Engineer: Which surface does this minibinder cover on its target, an ArpU family phage transcriptional regulator from Lactobacillus?

Target: MERKDVNEFLKKDFWGYMYDGGIHPGKLTGASFDLAPSGHSNINTTEKSYVEILSKAERAEYLALTILRAIKECTNLTYHGKHRAILEAYYIENLNNSQVRLKVGMTDAEYKPAKKAALIEFIKRYDYWREARDCPELPELFYPQKTKKHPKAIEK

Starting binder: MEEKVDFLIENAPSERLKEYLKILKVAIEIGDERAARLLFKVIFWDVYDMEKNGDEEEKKFAEQFKELLGEYEKMVQ

Computed backbone of the complex, before any changes:
Amino acid sequence: MERKDVNEFLKKDFWGYMYDGGIHPGKLTGASFDLAPSGHSNINTTEKSYVEILSKAERAEYLALTILRAIKECTNLTYHGKHRAILEAYYIENLNNSQVRLKVGMTDAEYKPAKKAALIEFIKRYDYWREARDCPELPELFYPQKTKKHPKAIEK
Amino acid sequence: MEEKVDFLIENAPSERLKEYLKILKVAIEIGDERAARLLFKVIFWDVYDMEKNGDEEEKKFAEQFKELLGEYEKMVQ
Repeated sequence: MERKDVNEFLKKDFWGYMYDGGIHPGKLTGASFDLAPSGHSNINTTEKSYVEILSKAERAEYLALTILRAIKECTNLTYHGKHRAILEAYYIENLNNSQVRLKVGMTDAEYKPAKKAALIEFIKRYDYWREARDCPELPELFYPQKTKKHPKAIEK
Repeated sequence: MEEKVDFLIENAPSERLKEYLKILKVAIEIGDERAARLLFKVIFWDVYDMEKNGDEEEKKFAEQFKELLGEYEKMVQ
């Protein structure tokens, strides 16, 4: 299975790319900066570690921004379920489900389907940008379905 | 600025940070502004963690790094 659970991806892999690429999506607001994407460096040295470290950081930055773009393009219209707001609050601000629900002004009955729809929309936009920006390192994602019988019933 | 980078390299709390700071020094020396900005951003995650969760020495290191960043930002304005 080369596909990854979208929830696990957004909680782990996404943050790994942000760490390695120096992307701080609204978490660090002090006197420091968040600058436009750095782009490729013009290497004036043949030092191997210089090239390797910069290439790794530049690629991680590119991947993180690709994922962020997919999040930011999700719909935020109220009657569509405020998908972007849900995703940002849950996966970037690290609010729990109760906090996210209150932040977006939804009942429990509204929130659960909206979060599912938000993740499904994210996967579609992610798939588009993964291909369009040539990101083969990024895995295919799926939204897990619950079975109505026994989880892992085929163990036997 | 070079003296401040050298101080940070000598006092880096991990080999990873020491190596990244050495590469940052090179980027600054050769005028590779894009590389320097990227490296400052990457190192800043570690510095942020040190500032929040670090011991007294690590918090002091974080403060010194932020001073270097401020000097660099003024230099390349």

Analyst: It covers a helical face bearing Tyr50, Ile53, Leu54 and Glu61, and a neighbouring stretch around Tyr19 and His24. All structures and binding effects here come from computer models, not measurements. Mutations are in the binder, and each mutant is compared with the baseline, the best design so far.

Engineer: Are p.Glu19Trp and p.Ile30Leu together likely to gain or lose affinity?

Analyst: Likely to lose a great deal. Glu19 rests against target Ile53, whereas tryptophan only grazes target Ser49. Leu30 sits more firmly on target Tyr50 and reaches Ile43, so the poorly seated tryptophan is the more plausible culprit.

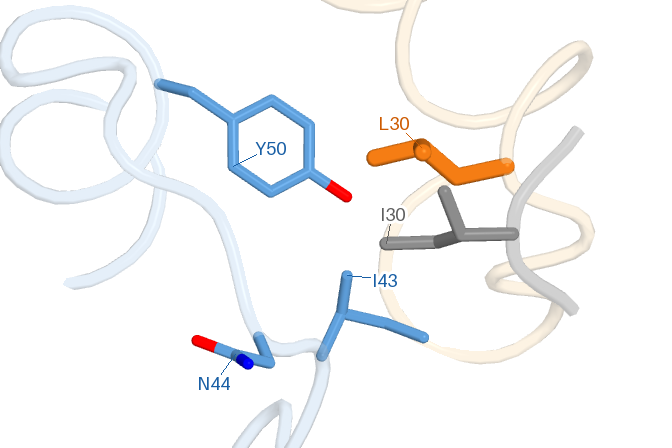
p.Ile30Leu beside target Ile43, Asn44 and Tyr50, with the old side chain gray, the new orange and the target blue. These views use one predicted model apiece and draw its polar contacts as dashes; the text counts only contacts that most of the models share.

Engineer: Would p.Asp6Asn with p.Ile23Ala make binding worse or better?

Analyst: Better, by prediction, so this becomes the baseline. Position 6 has no lasting target contact either way. In helix 2, Ile23 touches target Ser49 and Tyr50, while alanine touches Tyr50 and Ile53. A small side chain may let the helices settle together, though some other contacts disappear and neither mutation is isolated.

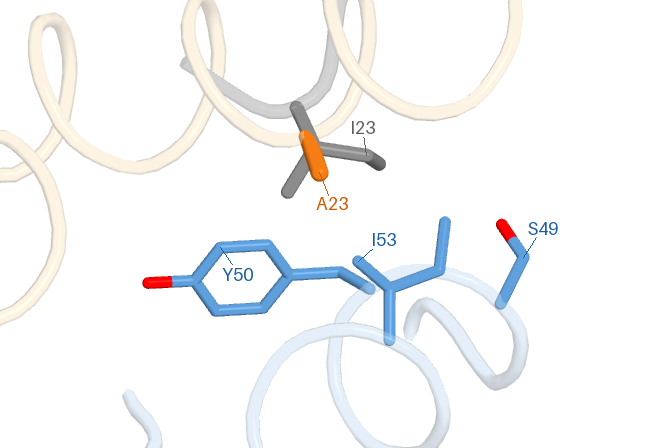
p.Ile23Ala beside target Ser49, Tyr50 and Ile53.

Engineer: Are p.Arg16Glu and p.Ala27Ile harmful or helpful to the complex?

Analyst: Harmful in the model. Arg16 hydrogen-bonds to target Tyr19, and Ala27 lies against target Tyr50. Neither replacement keeps a steady contact, and binder Asp46 also lets go of Tyr19. Branched isoleucine may not fit where a methyl group does.

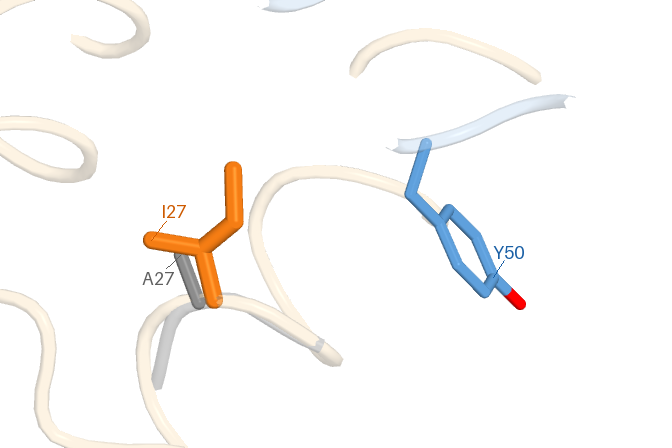
p.Ala27Ile beside target Tyr50.

Engineer: What is likely to happen to affinity with p.Leu38Met and p.Lys41Pro?

Analyst: A large predicted loss. Met38 keeps leucine's contacts with target Ala57 and Glu58, but proline gives up Lys41's salt bridge to target Glu61. The binder shifts and loses its hydrogen bonds to target Tyr19. Proline may also distort helix 3.

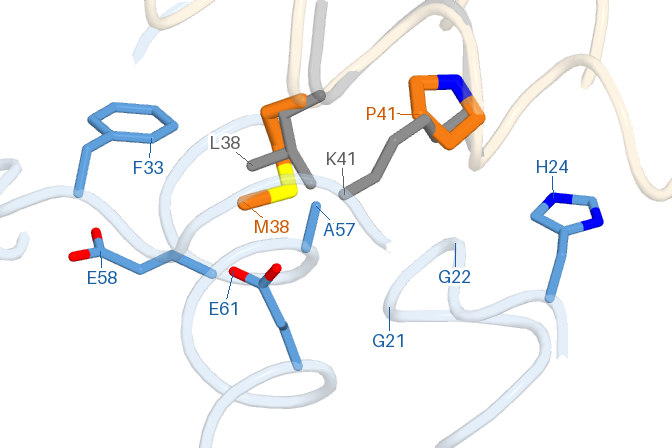
p.Leu38Met and p.Lys41Pro near target Gly22, His24, Ala57 and Glu61, with the old binder laid onto the new pose.

Engineer: Would binding be better or worse with p.Val26Glu and p.Lys41Arg?

Analyst: Predicted to be worse. Arginine keeps the bridge to target Glu61 and adds hydrogen bonds to the backbone of target Gly21 and Gly22. However, Glu26 loses valine's contact with target Thr45 and puts a charge against Tyr50, and the hydrogen bonds to target Tyr19 go too.

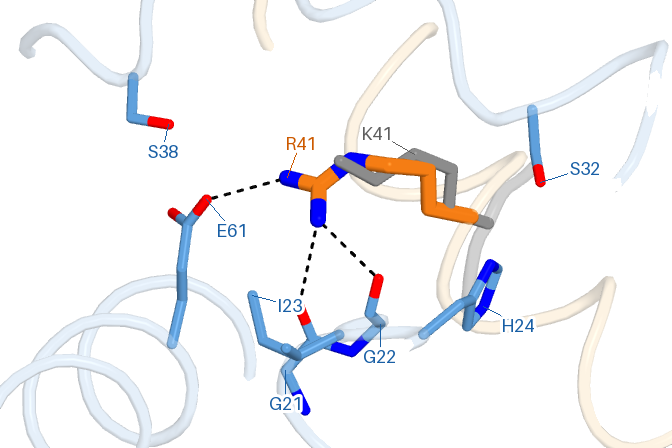
p.Lys41Arg near target Gly21, Gly22, His24 and Glu61.

Engineer: Do p.Asp32Phe and p.Leu38Lys help or harm?

Analyst: They are expected to do considerable harm. In the binder's loop, Phe32 trades a hydrogen bond to target Ser41 for packing on Ile43. Lys38 pairs with target Glu61, but binder Lys41 loses that same partner, so the salt bridge merely changes hands.

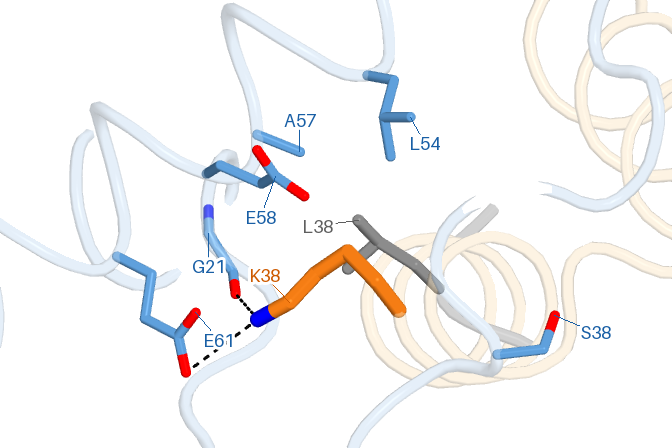
p.Leu38Lys near target Gly21, Leu54, Ala57 and Glu61.

Engineer: Is affinity likely to rise or fall with p.Ile30Leu and p.Trp45Val?

Analyst: Likely to fall. Trp45 in helix 3 nestles among target Trp15, Met18, Tyr19 and Gly22 through Pro25, hydrogen-bonding to the backbone of Met18 and Ile23. Valine fills only part of that pocket and has no side-chain donor. Leu30 stays on target Tyr50, so I suspect the valine.

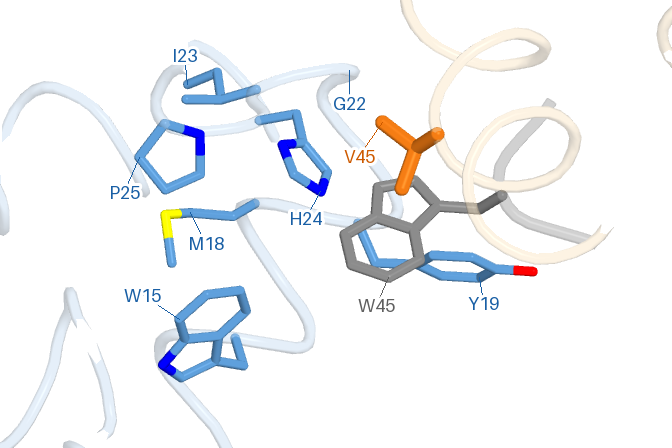
p.Trp45Val among target Trp15, Met18, Tyr19, Ile23 and His24.

Engineer: Hypothetically, would p.Glu19Ile with p.Leu38Met bind worse or better?

Analyst: Much worse, as modelled. Ile19 packs against target Ile53, which glutamate now only brushes, and Met38 adds target Glu61 to leucine's partners. The contacts do not explain the drop.

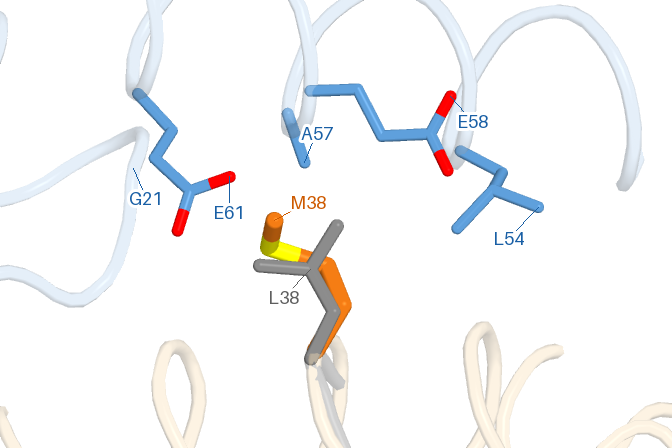
p.Leu38Met near target Ala57, Glu58 and Glu61, with the old binder laid onto the new pose.

Engineer: Are p.Lys41Glu and p.Phe44Leu harmful or helpful?

Analyst: Helpful by prediction, and both join the baseline. Position 41 swaps its salt bridge from target Glu61 to target Lys27 and adds a hydrogen bond to His24. Leu44 largely withdraws from His24, while binder Tyr48 comes to rest on it. The new polar contacts may be responsible, but the leucine could contribute.

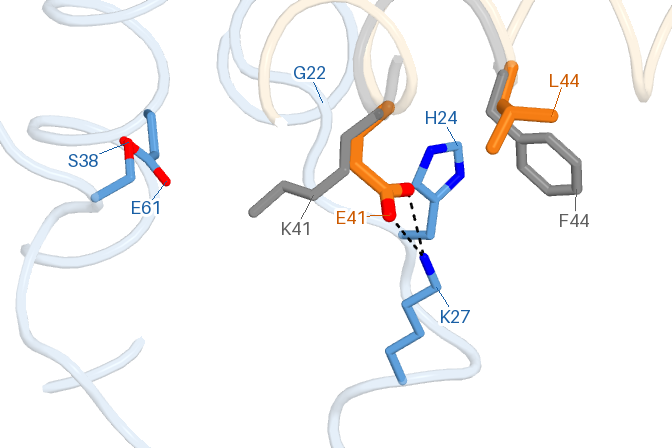
p.Lys41Glu and p.Phe44Leu near target His24, Lys27 and Glu61.

Engineer: Should p.Leu38Lys with p.Leu39Val gain or lose affinity?

Analyst: Predicted affinity falls sharply. Lys38 bridges to target Glu61 and Val39 finds target Leu54, but leucine's packing on target Glu58 goes, and binder Val42 leaves target Gly21. Even without Lys41 competing, the bridge apparently cannot compensate.

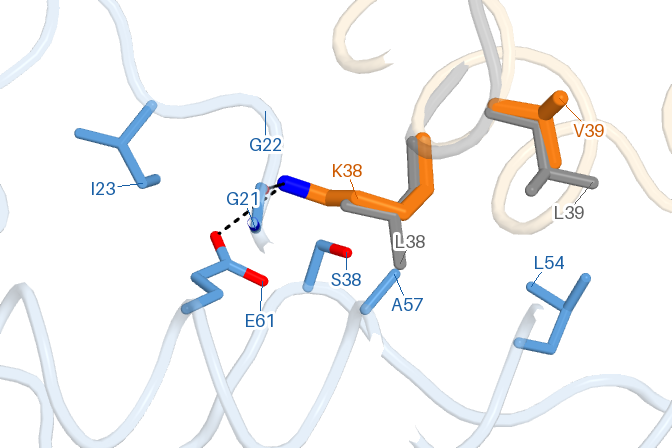
p.Leu38Lys and p.Leu39Val near target Gly21, Leu54, Ala57 and Glu61.

Engineer: Would p.Val26Glu and p.Trp45Tyr make a better or worse binder?

Analyst: A worse one in the model. Tyrosine keeps the hydrogen bond to target Ile23's backbone but loses Trp15, Met18 and Pro25, so an aromatic ring alone seems insufficient. Glu26 hydrogen-bonds to target Thr45, yet sits near target Glu47, which may repel it.

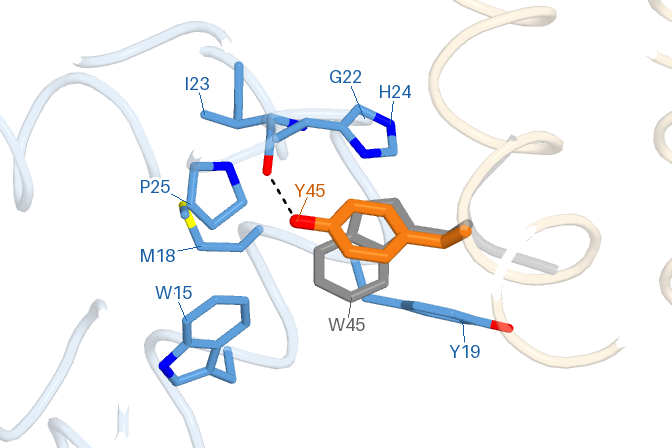
p.Trp45Tyr among target Trp15, Met18, Tyr19, Ile23 and Pro25.

Engineer: Does the complex benefit or suffer from p.Ala27Arg and p.Glu41Val?

Analyst: It is predicted to suffer badly, with no reliable binding arrangement from which to read new contacts. Arginine may crowd target Tyr50, and valine cannot reproduce glutamate's side-chain bonds to target His24 and Lys27.

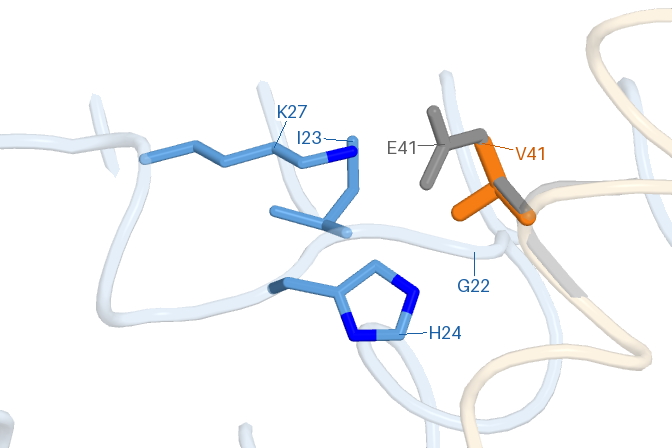
p.Glu41Val near target His24 and Lys27, with the mutant laid onto the earlier design's pose.

Engineer: Which way is affinity likely to move with p.Arg16Phe and p.Ala23Trp?

Analyst: Far downward, by prediction, and the binder's placement is again uncertain. Phenylalanine cannot supply arginine's hydrogen bond to target Tyr19, and tryptophan probably overfills alanine's space against target Tyr50 and Ile53.

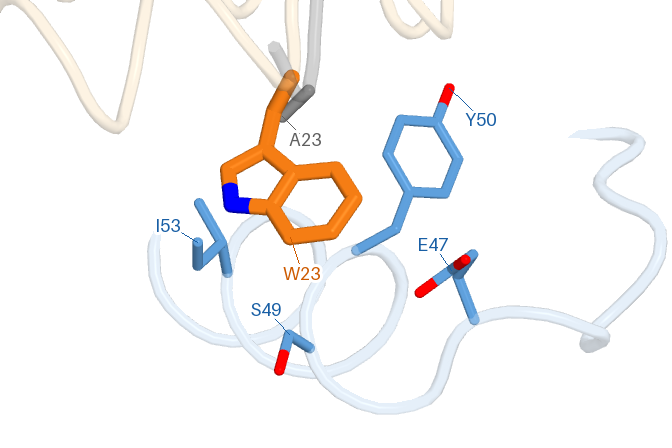
p.Ala23Trp near target Ser49, Tyr50 and Ile53.

Engineer: Would p.Arg16Lys with p.Glu41Arg bind worse or better?

Analyst: Neither, as modelled, so the baseline stays. Lys16 lets go of target Tyr19, while Arg41 exchanges target Lys27 for Glu61 and hydrogen-bonds to Gly22's backbone. With a partner available for each, position 41 seems to accept either charge.

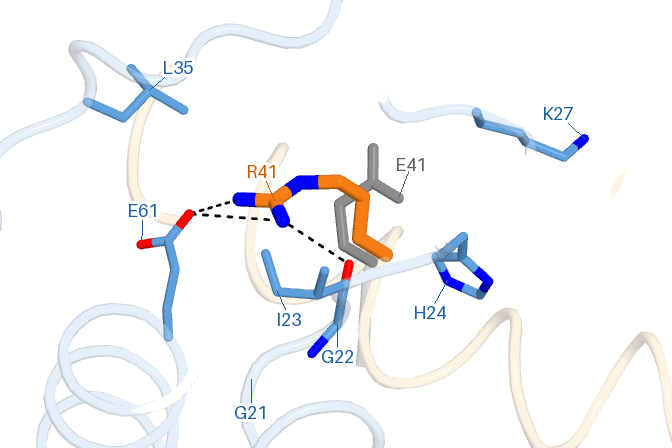
p.Glu41Arg near target Gly22, His24, Lys27 and Glu61.

Engineer: Are p.Tyr20Gln and p.Val42Met helpful or harmful?

Analyst: Very harmful, computationally. Glutamine loses Tyr20's packing on target Ile53, and methionine leaves target Gly21 and Gly22 for Ala57. Glycines allow a close approach, which may suit compact valine better.

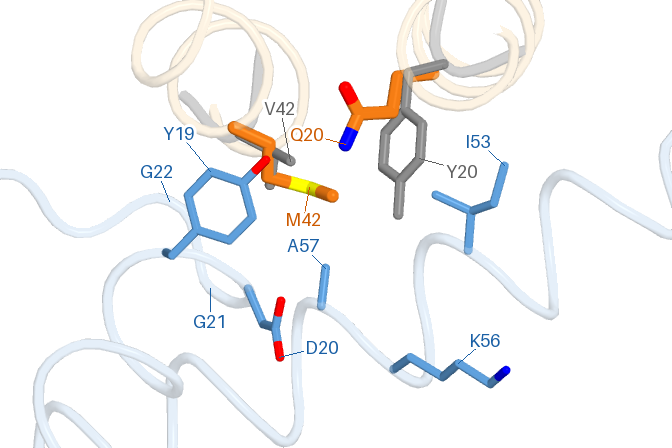
p.Val42Met and p.Tyr20Gln near target Gly21, Gly22, Ile53 and Ala57.

Engineer: Is affinity likely to be gained or lost with p.Leu39Lys and p.Tyr48Asn?

Analyst: The prediction is a heavy loss, with no dependable placement of the binder. Leu39 only skims target Tyr50 and Ile53, but a charge may be costly beside that nonpolar patch. Asparagine also removes the ring that rests on target His24.

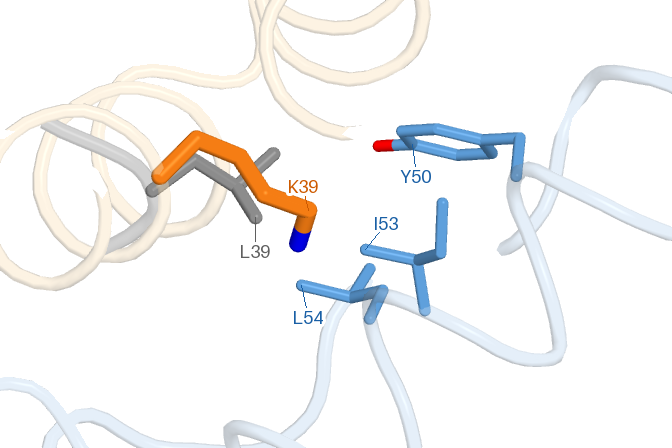
p.Leu39Lys near target Tyr50, Ile53 and Leu54, with the mutant laid onto the earlier design's pose.

Engineer: Would p.Glu19Ala and p.Asp46Gly leave binding better or worse?

Analyst: About the same in the model, so neither is kept. Position 19 remains marginal to the interface. Gly46 drops aspartate's hydrogen bond to target Tyr19, and binder Arg16 lets go as well. A new salt bridge from binder Arg34 to target Glu58 may offset this.

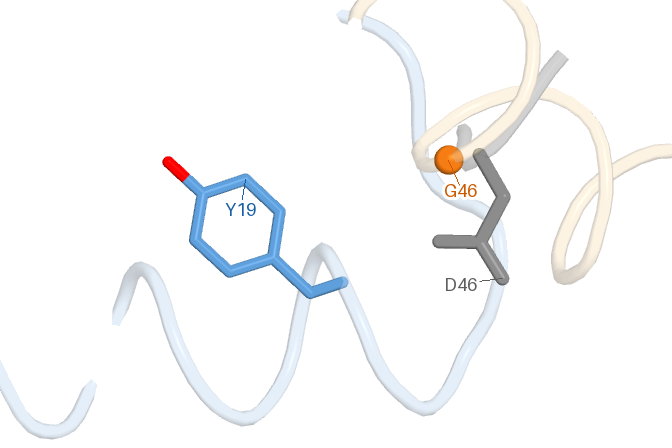
p.Asp46Gly beside target Tyr19.

Engineer: Do p.Glu41Met and p.Trp45Ile harm or help the complex?

Analyst: They are predicted to harm it greatly. Met41 loses target His24 and Lys27, keeping only Gly22. Ile45 touches just target Tyr19 and Gly22, without tryptophan's hydrogen bonds. Both positions lose their polar anchoring at once.

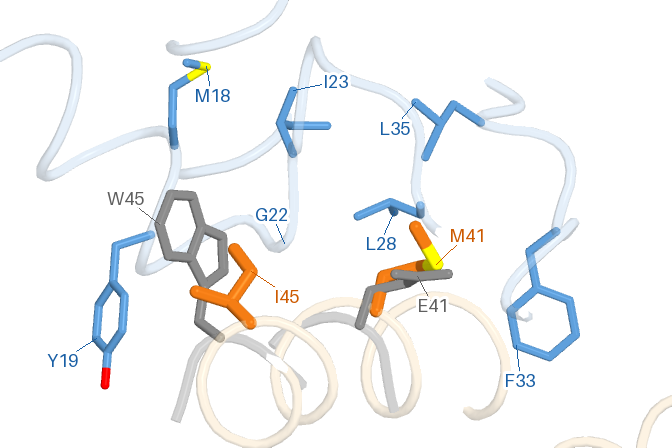
p.Trp45Ile and p.Glu41Met near target Met18, Tyr19, Gly22 and Ile23.

Engineer: Which design comes out best?

Analyst: The one carrying p.Asp6Asn, p.Ile23Ala, p.Lys41Glu and p.Phe44Leu. It is predicted to bind far better than the starting binder, with a confidently modelled interface.

Final binder: MEEKVNFLIENAPSERLKEYLKALKVAIEIGDERAARLLFEVILWDVYDMEKNGDEEEKKFAEQFKELLGEYEKMVQ

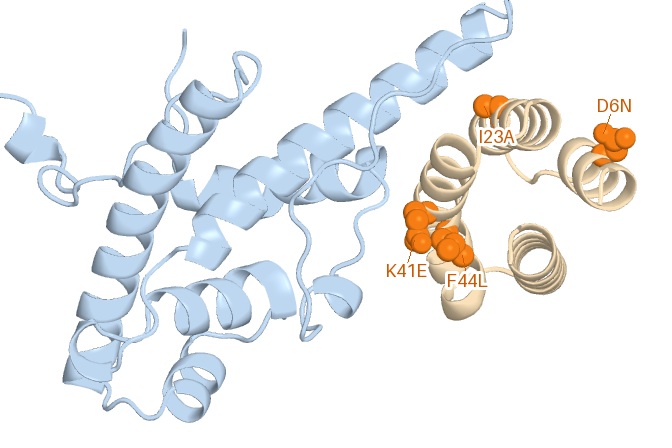
The whole final complex, with the target pale blue, the binder pale orange and side chains that differ from the start as orange spheres.

Engineer: What does this target want from a binder?

Analyst: Since mutations come in pairs, individual preferences are inferences. On helix 3, the predictions favor Trp45 filling the pocket around target Met18 and Ile23, Leu38 against target Ala57 and Glu58, compact Val42 over the target's glycines, and Tyr48 on target His24. Position 41 suits a charged side chain, either glutamate facing target Lys27 or arginine facing Glu61.

On helix 2, they favor alanines at 23 and 27, with nonpolar Val26 and Tyr20, against target Tyr50 and Ile53. The hydrogen bonds from Arg16 and Asp46 to target Tyr19 appear more negotiable.

They disfavor bulk at 19, 23 or 27, glutamate at 26, methionine or lysine at 38, lysine at 39, nonpolar residues at 41, and smaller side chains in place of Trp45.